Side-chain replacements in a minibinder against ribosome hibernation promoting factor

The starting design is a helical minibinder of 92 residues, modelled with its second and third helices against ribosome hibernation promoting factor from Gammaproteobacteria.

Target sequence: MEFQITGQNIKITEALRHTVEEKCSKFEQYFDHINGIHVILKVQKFNQIAEATAKVNGAELHASAQEDDMYAAIDAMVEKMARQLTKYKEKLKQH

Starting design: SEEELVRLYERIFRRAFAPVVESYEDRPVTDEDFAELHDIANEIAEAIIEEFAPDAGEDEKYRLRRRFQRISNRALKRLYLQNLRRQRRRRQ

Predicted structure:
Amino acid sequence: MEFQITGQNIKITEALRHTVEEKCSKFEQYFDHINGIHVILKVQKFNQIAEATAKVNGAELHASAQEDDMYAAIDAMVEKMARQLTKYKEKLKQH
Amino acid sequence: SEEELVRLYERIFRRAFAPVVESYEDRPVTDEDFAELHDIANEIAEAIIEEFAPDAGEDEKYRLRRRFQRISNRALKRLYLQNLRRQRRRRQ
């Protein structure tokens, strides 16, 4: 599984990178064979936004969240992505 | 304690932030200014953790970082809104 993290109007600190990597590593609990994950952390004025794209065989799944702090935004985004991975896994089982 | 470190962050951040707020009384705050201010706030947070809680567990460090960022983000939101109101008055 490949990771990329990009900052828009924010420097990606070791703390942020570690948080993203640790939390995103748990996606494999929901879906086997994730090819890659690209996380974008954005600051727009005071708005803290975390977005992720997960590349799996046959699909790209997207999640985003905005919160009062970047760590909360990452948490919310991760929760949304886990739900999308779970739904996609259930869709594949129907075939 | 976690509470003591949060109070320390707030004190240090306010001291560093006060002259910055004053510097924007007569000019708009740009997107690049916001990015730099967020970076400075995060640098202060990491310095406090390194100096006073280097051996804290990852869960504790995570909680501290969230609390620190809430303080700085509230201050930056206030700066933005105050600066916006000043720019409106000048146009009127």

The binder's second helix lies along target loops bearing Asn9, Lys11 and Lys45 and reaches Val43 on a strand. Its third helix runs from the target's helical surface around Thr19 and Tyr71, past an acidic loop containing Asp68 and Asp69, to Phe46. All structures and changes in binding described here come from computation, not experiment. Each mutant is compared with the parent, the best design so far, and succeeds it only by ranking higher.

The first mutant has leucine in place of Ala35, which rests on target Asn9, and lysine in place of Arg65, which lies against target Ala15 and Tyr71. It ranks lower, and no reliable complex emerges. Leucine may crowd the loop, or lysine may cover the tyrosine less well than arginine's flat guanidinium group; the pair cannot be separated.

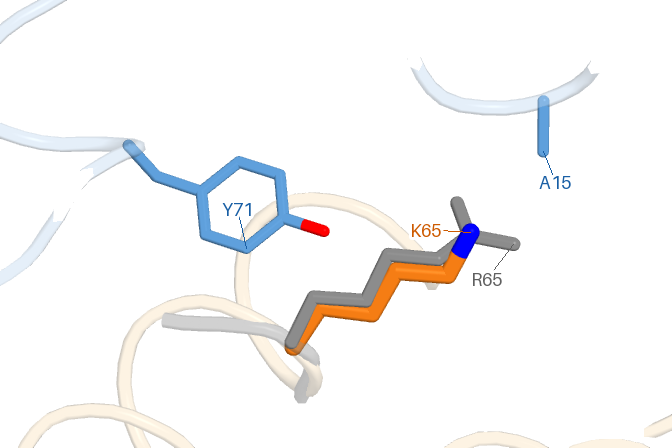
Lysine in place of Arg65 near target Ala15 and Tyr71, with the old side chain gray, the new one orange and target residues blue. These views use one predicted model apiece and draw its polar contacts as dashes; the text goes by what most predictions agree on, which may be fewer bonds.

Glutamate next goes in place of Gln82, a third-helix residue with no lasting target contact. Predicted affinity is essentially unchanged, and the parent stays. Glutamate also stays clear of the target, which probably explains why the added charge matters so little.

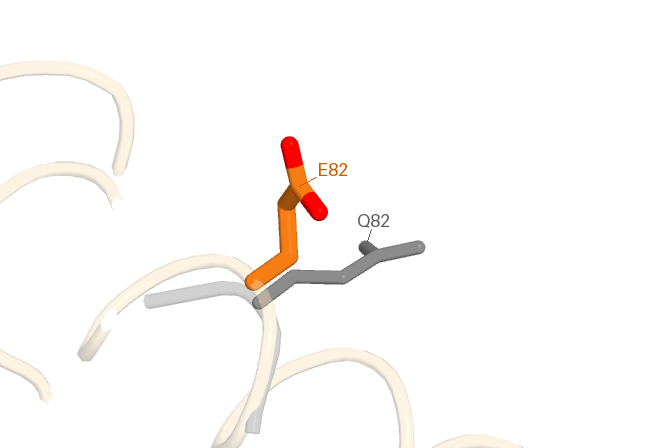
Glutamate in place of Gln82, with no target residue near enough to draw.

Another mutant combines asparagine in place of Asp31, tyrosine in place of Arg65, leucine in place of Arg66 and aspartate in place of Lys77. On the target, Asp31 pairs with Lys45, Arg65 touches Ala15 and Tyr71, Arg66 pairs with Asp69 while covering Tyr71 and Ala72, and Lys77 leans on Phe46. The modelled interaction gets much weaker, with no dependable placement of the binder. Losing salt bridges and making the third helix less positive beside an acidic loop could both contribute.

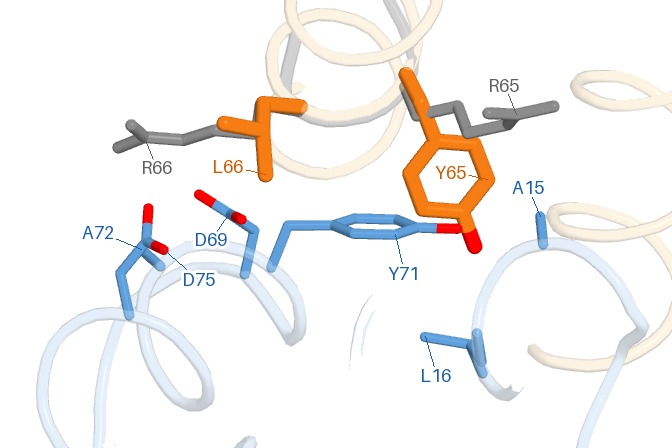
Leucine in place of Arg66 and tyrosine in place of Arg65, overlaid on the parent's pose near target Ala15, Asp69, Tyr71 and Asp75.

Tyrosine in place of Arg66 alters only the residue that pairs with target Asp69 and covers Tyr71 and Ala72. This mutant ranks far lower, and its position on the target is uncertain. A rigid ring may not fit where a flexible arginine can bend.

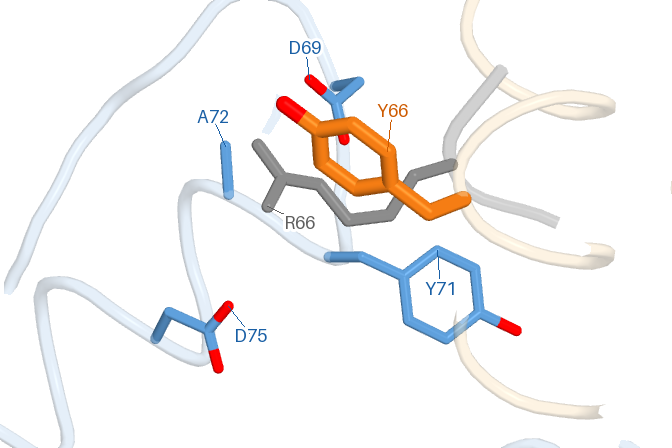
Tyrosine in place of Arg66, beside target Asp69, Tyr71, Ala72 and Asp75.

Glutamine in place of Arg65, histidine in place of Arg66 and leucine in place of Lys77 together revise the contacts with target Ala15, Tyr71, Asp69, Ala72 and Phe46. Predicted affinity falls, and the model settles on no clear arrangement. A ring at position 66 may again be awkward, though any of the three could be responsible.

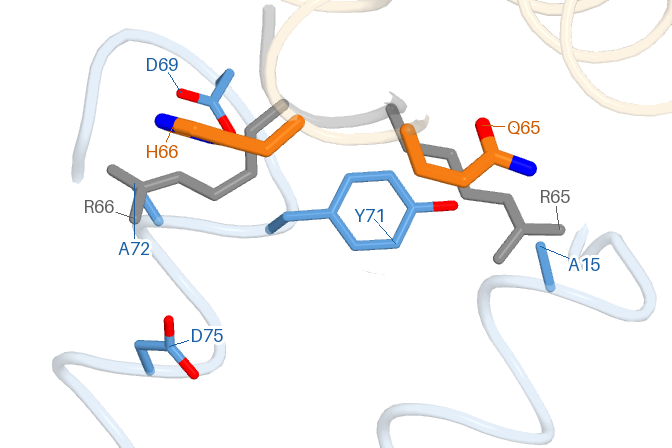
Histidine in place of Arg66 and glutamine in place of Arg65, near target Ala15, Asp69 and Tyr71.

Threonine in place of Arg66 puts a short, polar side chain at the same site by target Asp69, Tyr71 and Ala72. The modelled interaction gets weaker and the docking is unreliable. Threonine branches next to the backbone, which suits helices poorly and may keep its hydroxyl from making up for the lost salt bridge.

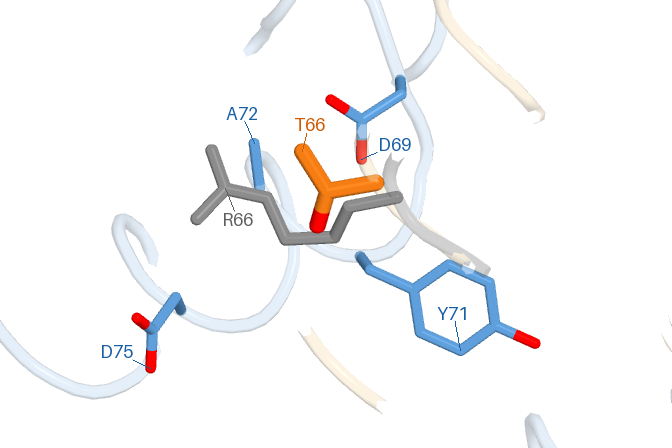
Threonine in place of Arg66, with target Asp69, Tyr71, Ala72 and Asp75.

On the second helix, leucine goes in place of Phe34, which rests against target Lys45, and serine in place of Ala35, next to target Asn9. The mutant ranks higher and becomes the parent. Leucine keeps the lysine contact, while serine adds a hydrogen bond to the Asn9 backbone; binder Asn73 loses its bond to the backbone of target Phe46. A small hydroxyl plausibly suits the exposed loop backbone, but leucine may share the credit.

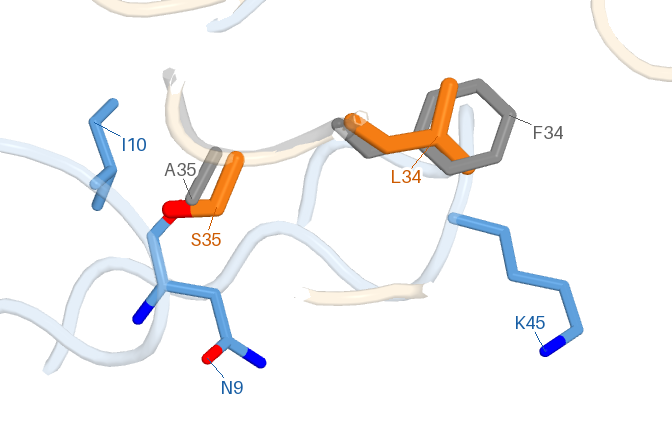
Serine in place of Ala35 and leucine in place of Phe34, facing target Asn9, Ile10 and Lys45.

His38 touches target Val43 and hydrogen-bonds to the Lys45 backbone, while Lys77 lies on target Phe46. With threonine in place of His38 and isoleucine in place of Lys77, predicted affinity falls sharply and no convincing complex forms. Both newcomers are shorter and branched near the backbone, so they may miss their partners or strain the helices.

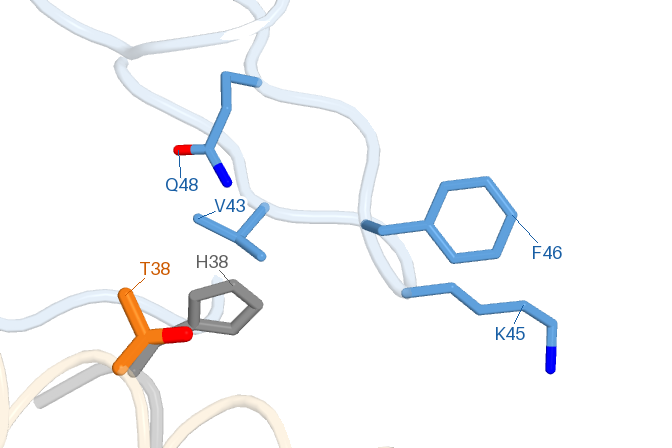
Threonine in place of His38, near target Val43, Lys45, Phe46 and Gln48.

The next mutant carries leucine in place of Glu46, isoleucine in place of Tyr62, glutamine in place of Lys77 and tryptophan in place of Tyr80. Glu46 only grazes target Ala15 and Tyr71. Tyr62 sits against target Lys23 and Tyr71, bonding to Asp75 and the Tyr71 backbone; Lys77 and Tyr80 flank target Phe46, and Tyr80 also meets Lys45. The mutant ranks much lower, without a trustworthy pose. Losing the ring at position 62 is one possible cause among four.

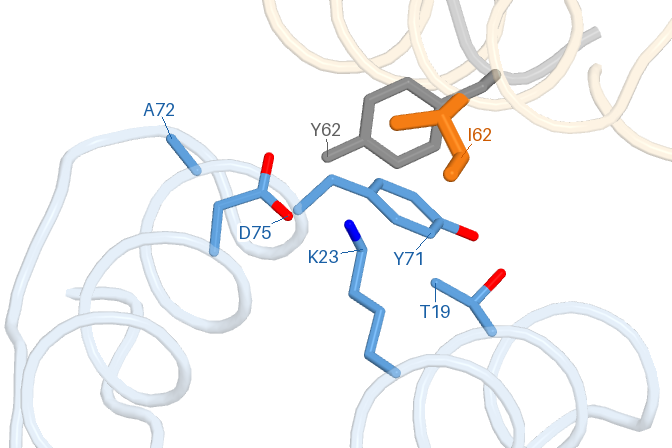
Isoleucine in place of Tyr62, among target Thr19, Lys23, Tyr71, Ala72 and Asp75.

Serine in place of Arg66 returns to the residue that pairs with target Asp69 and covers Tyr71 and Ala72. Predicted affinity rises, and serine is carried forward. It hydrogen-bonds to Asp69, and binder Tyr62 now rests on target Asp75, although binder Asp39 and Arg65 lose their packing against target Lys11 and Ala15. The positive charge is evidently dispensable. A small, unbranched donor may fit where rings and threonine do not, though those were tried in an earlier parent.

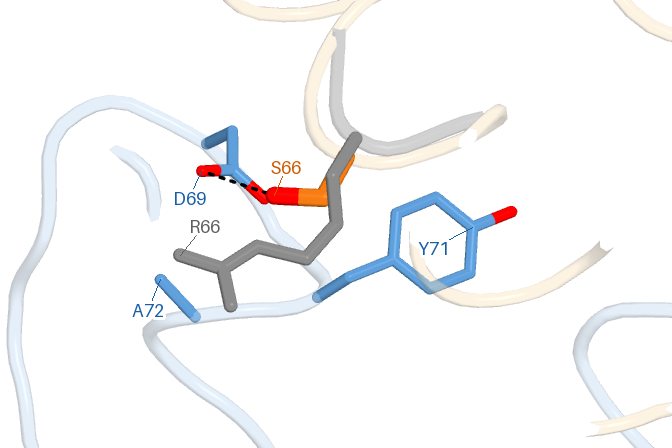
Serine in place of Arg66, beside target Asp69, Tyr71 and Ala72.

Tyrosine in place of His38 enlarges the ring that touches target Val43 and bonds to the Lys45 backbone. The mutant ranks lower. Tyrosine keeps both interactions, and binder Arg65 regains target Ala15, so the contacts do not explain the decline.

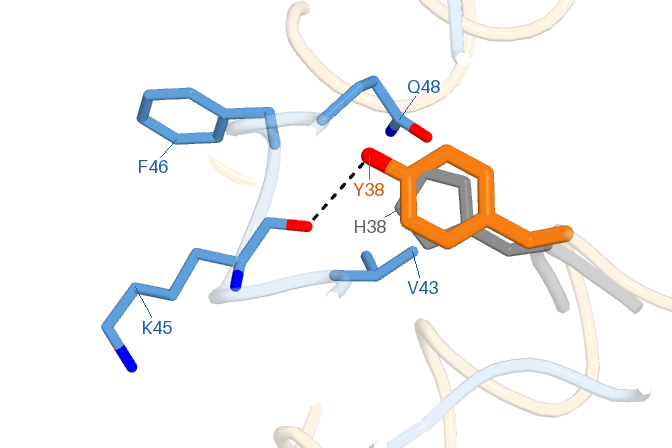
Tyrosine in place of His38, with target Val43, Lys45, Phe46 and Gln48.

Phenylalanine in place of Tyr62 removes the hydroxyl that bonds to target Asp75 and the Tyr71 backbone, from a ring lying against Thr19, Lys23, Tyr71 and Asp75. The modelled interaction gets stronger, making this the new parent. The ring keeps all its neighbours, though the hydrogen bonds go and binder Arg70 packs less against target Asp69. Those bonds may not have repaid the cost of taking a hydroxyl out of water.

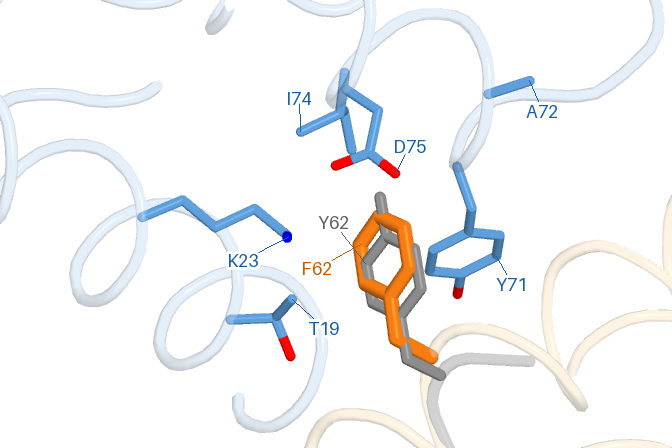
Phenylalanine in place of Tyr62, among target Thr19, Lys23, Tyr71, Ile74 and Asp75.

Glutamine in place of Asp31, tyrosine in place of His38 and glycine in place of Gln69 then come together. In the parent, Asp31 pairs with target Lys45, His38 bonds to that lysine's backbone, and Gln69 lies on target Asp69 and Tyr71 while bonding to the Met70 backbone. Predicted affinity rises, and all three are kept. Gln31 touches target Asn9 and Gln44 and bonds to the Lys45 backbone. Tyr38 rests on target Val43 and Gln48 and bonds to the latter, while Gly69 only brushes the acidic loop. Binder Glu46 and Arg65 gain target Ala15, and binder Glu58 bonds to target His18. Since tyrosine alone ranked lower, it probably depends on its surroundings, perhaps on room left by glycine.

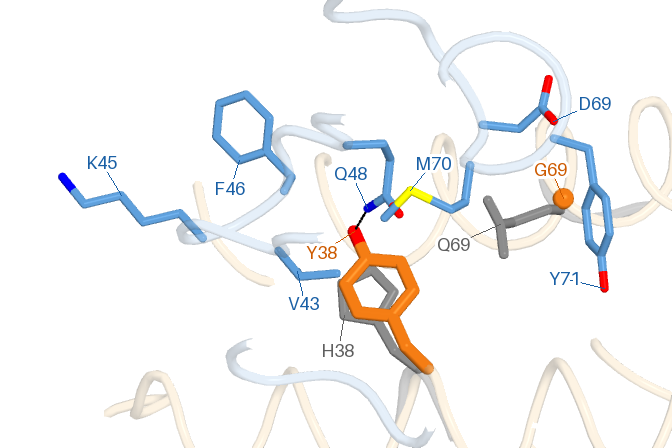
Tyrosine in place of His38 and glycine in place of Gln69, near target Val43, Lys45, Gln48, Asp69 and Tyr71.

Tyrosine now goes in place of Phe52, which has no regular target contact, and glutamine in place of Gly69, which skims target Asp68 and Asp69. The modelled interaction gets far weaker. Tyr52 stays off the target, and Gln69 recovers its contacts with target Asp69, Met70 and Tyr71. However, Tyr38 stops packing against target Gln48 and bonds again to the Lys45 backbone, while binder Glu46 and Glu58 lose their new interactions. This supports the idea that Tyr38 needs space at position 69, although an effect of Tyr52 cannot be excluded.

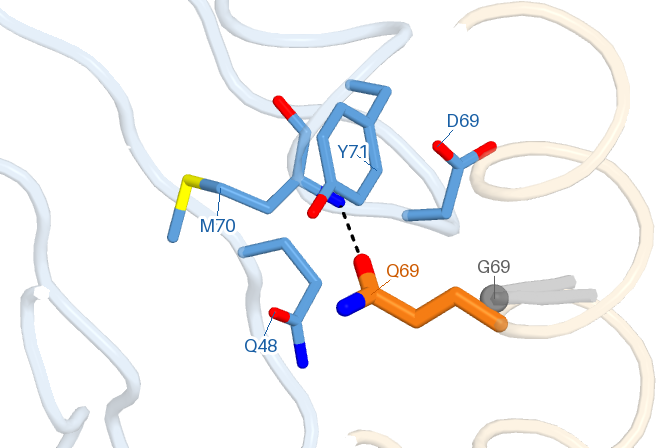
Glutamine in place of Gly69, beside target Gln48, Asp69, Met70 and Tyr71.

A further mutant has leucine in place of Ser35, tyrosine in place of Arg70 and tyrosine in place of Asn73. Ser35 bonds to the target's Asn9 backbone, Arg70 forms salt bridges with target Asp68 and Asp69, and Asn73 bonds to the Asp68 backbone. Predicted affinity falls steeply, leaving the binder's placement in doubt. Each replacement puts bulk where a polar group engages a loop, so any could be costly.

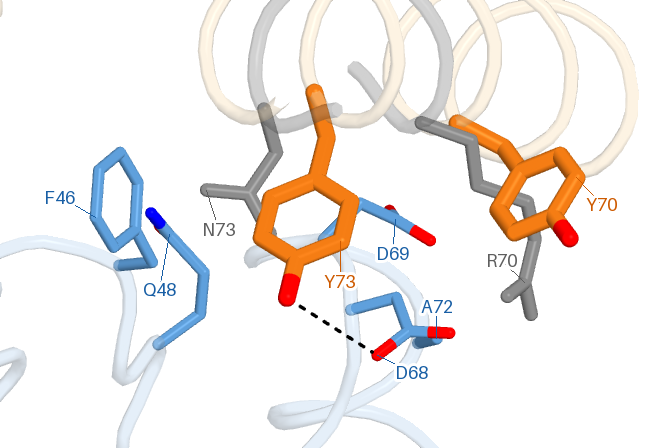
Tyrosines in place of Asn73 and Arg70, near target Phe46, Gln48, Asp68 and Asp69.

Asparagine in place of Asp39 neutralizes a side chain that bonds to the backbone of target Lys11. The mutant ranks lower. Asparagine keeps the bond and also rests on the lysine, but binder Tyr38 loses target Gln48 and binder Arg70 packs less against target Asp69. These distant shifts may matter more than the local change.

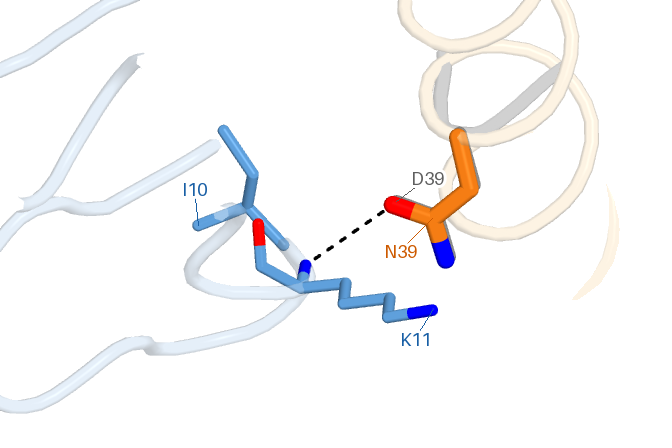
Asparagine in place of Asp39, next to target Ile10 and Lys11.

Asparagine in place of Asp39, at the target's Lys11 backbone, is also combined with glycine in place of Ser1, isoleucine in place of Leu76 and glutamine in place of Leu84, three residues without steady target contacts. The modelled interaction gets stronger, and all four are retained. Asn39 keeps the backbone bond, the other three remain off the target, and binder Arg70 loses its salt bridge with target Asp68. The contacts do not account for the gain; as asparagine alone ranked lower, the other replacements presumably act indirectly.

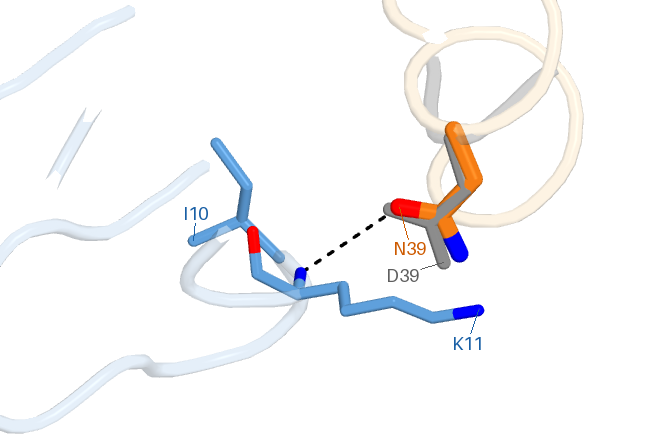
Asparagine in place of Asp39 in the combined mutant, beside target Ile10 and Lys11.

This mutant is the best overall. It ranks far higher than the starting design, and its interface is predicted with confidence.

Final design: GEEELVRLYERIFRRAFAPVVESYEDRPVTQEDLSELYNIANEIAEAIIEEFAPDAGEDEKFRLRSRFGRISNRAIKRLYLQNQRRQRRRRQ

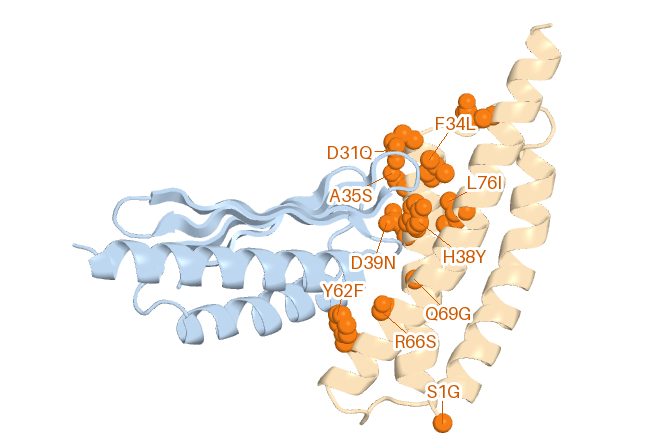
The whole final complex, with the target pale blue, the binder pale orange and side chains that differ from the start as orange spheres.

Against this target, the predictions favor phenylalanine at binder position 62, where a plain ring meets target Thr19, Lys23, Tyr71 and Asp75. At the target's acidic loop they favor a small, unbranched hydrogen-bond donor at binder position 66, with Arg70 and Asn73 retained. Binder Tyr38 serves target Val43 and Gln48 best alongside Gly69 and Gln31. Polar side chains at binder positions 31, 35 and 39 engage the backbone of target Lys45, Asn9 and Lys11, with Leu34 resting on Lys45. Binder Arg65, Glu46 and Glu58 cover target Tyr71, Ala15 and His18, while Lys77, Tyr80 and Leu81 surround target Phe46.

The predictions disfavor tyrosine or threonine at binder position 66, and glutamine at 69 alongside Tyr38. Mutants with leucine at 35, or without Arg65 or Lys77, also rank lower, though each carries other replacements. Well-fitted contacts appear to count for more than extra hydrogen bonds or salt bridges, and a replacement that ranks lower alone can still belong to a favored combination.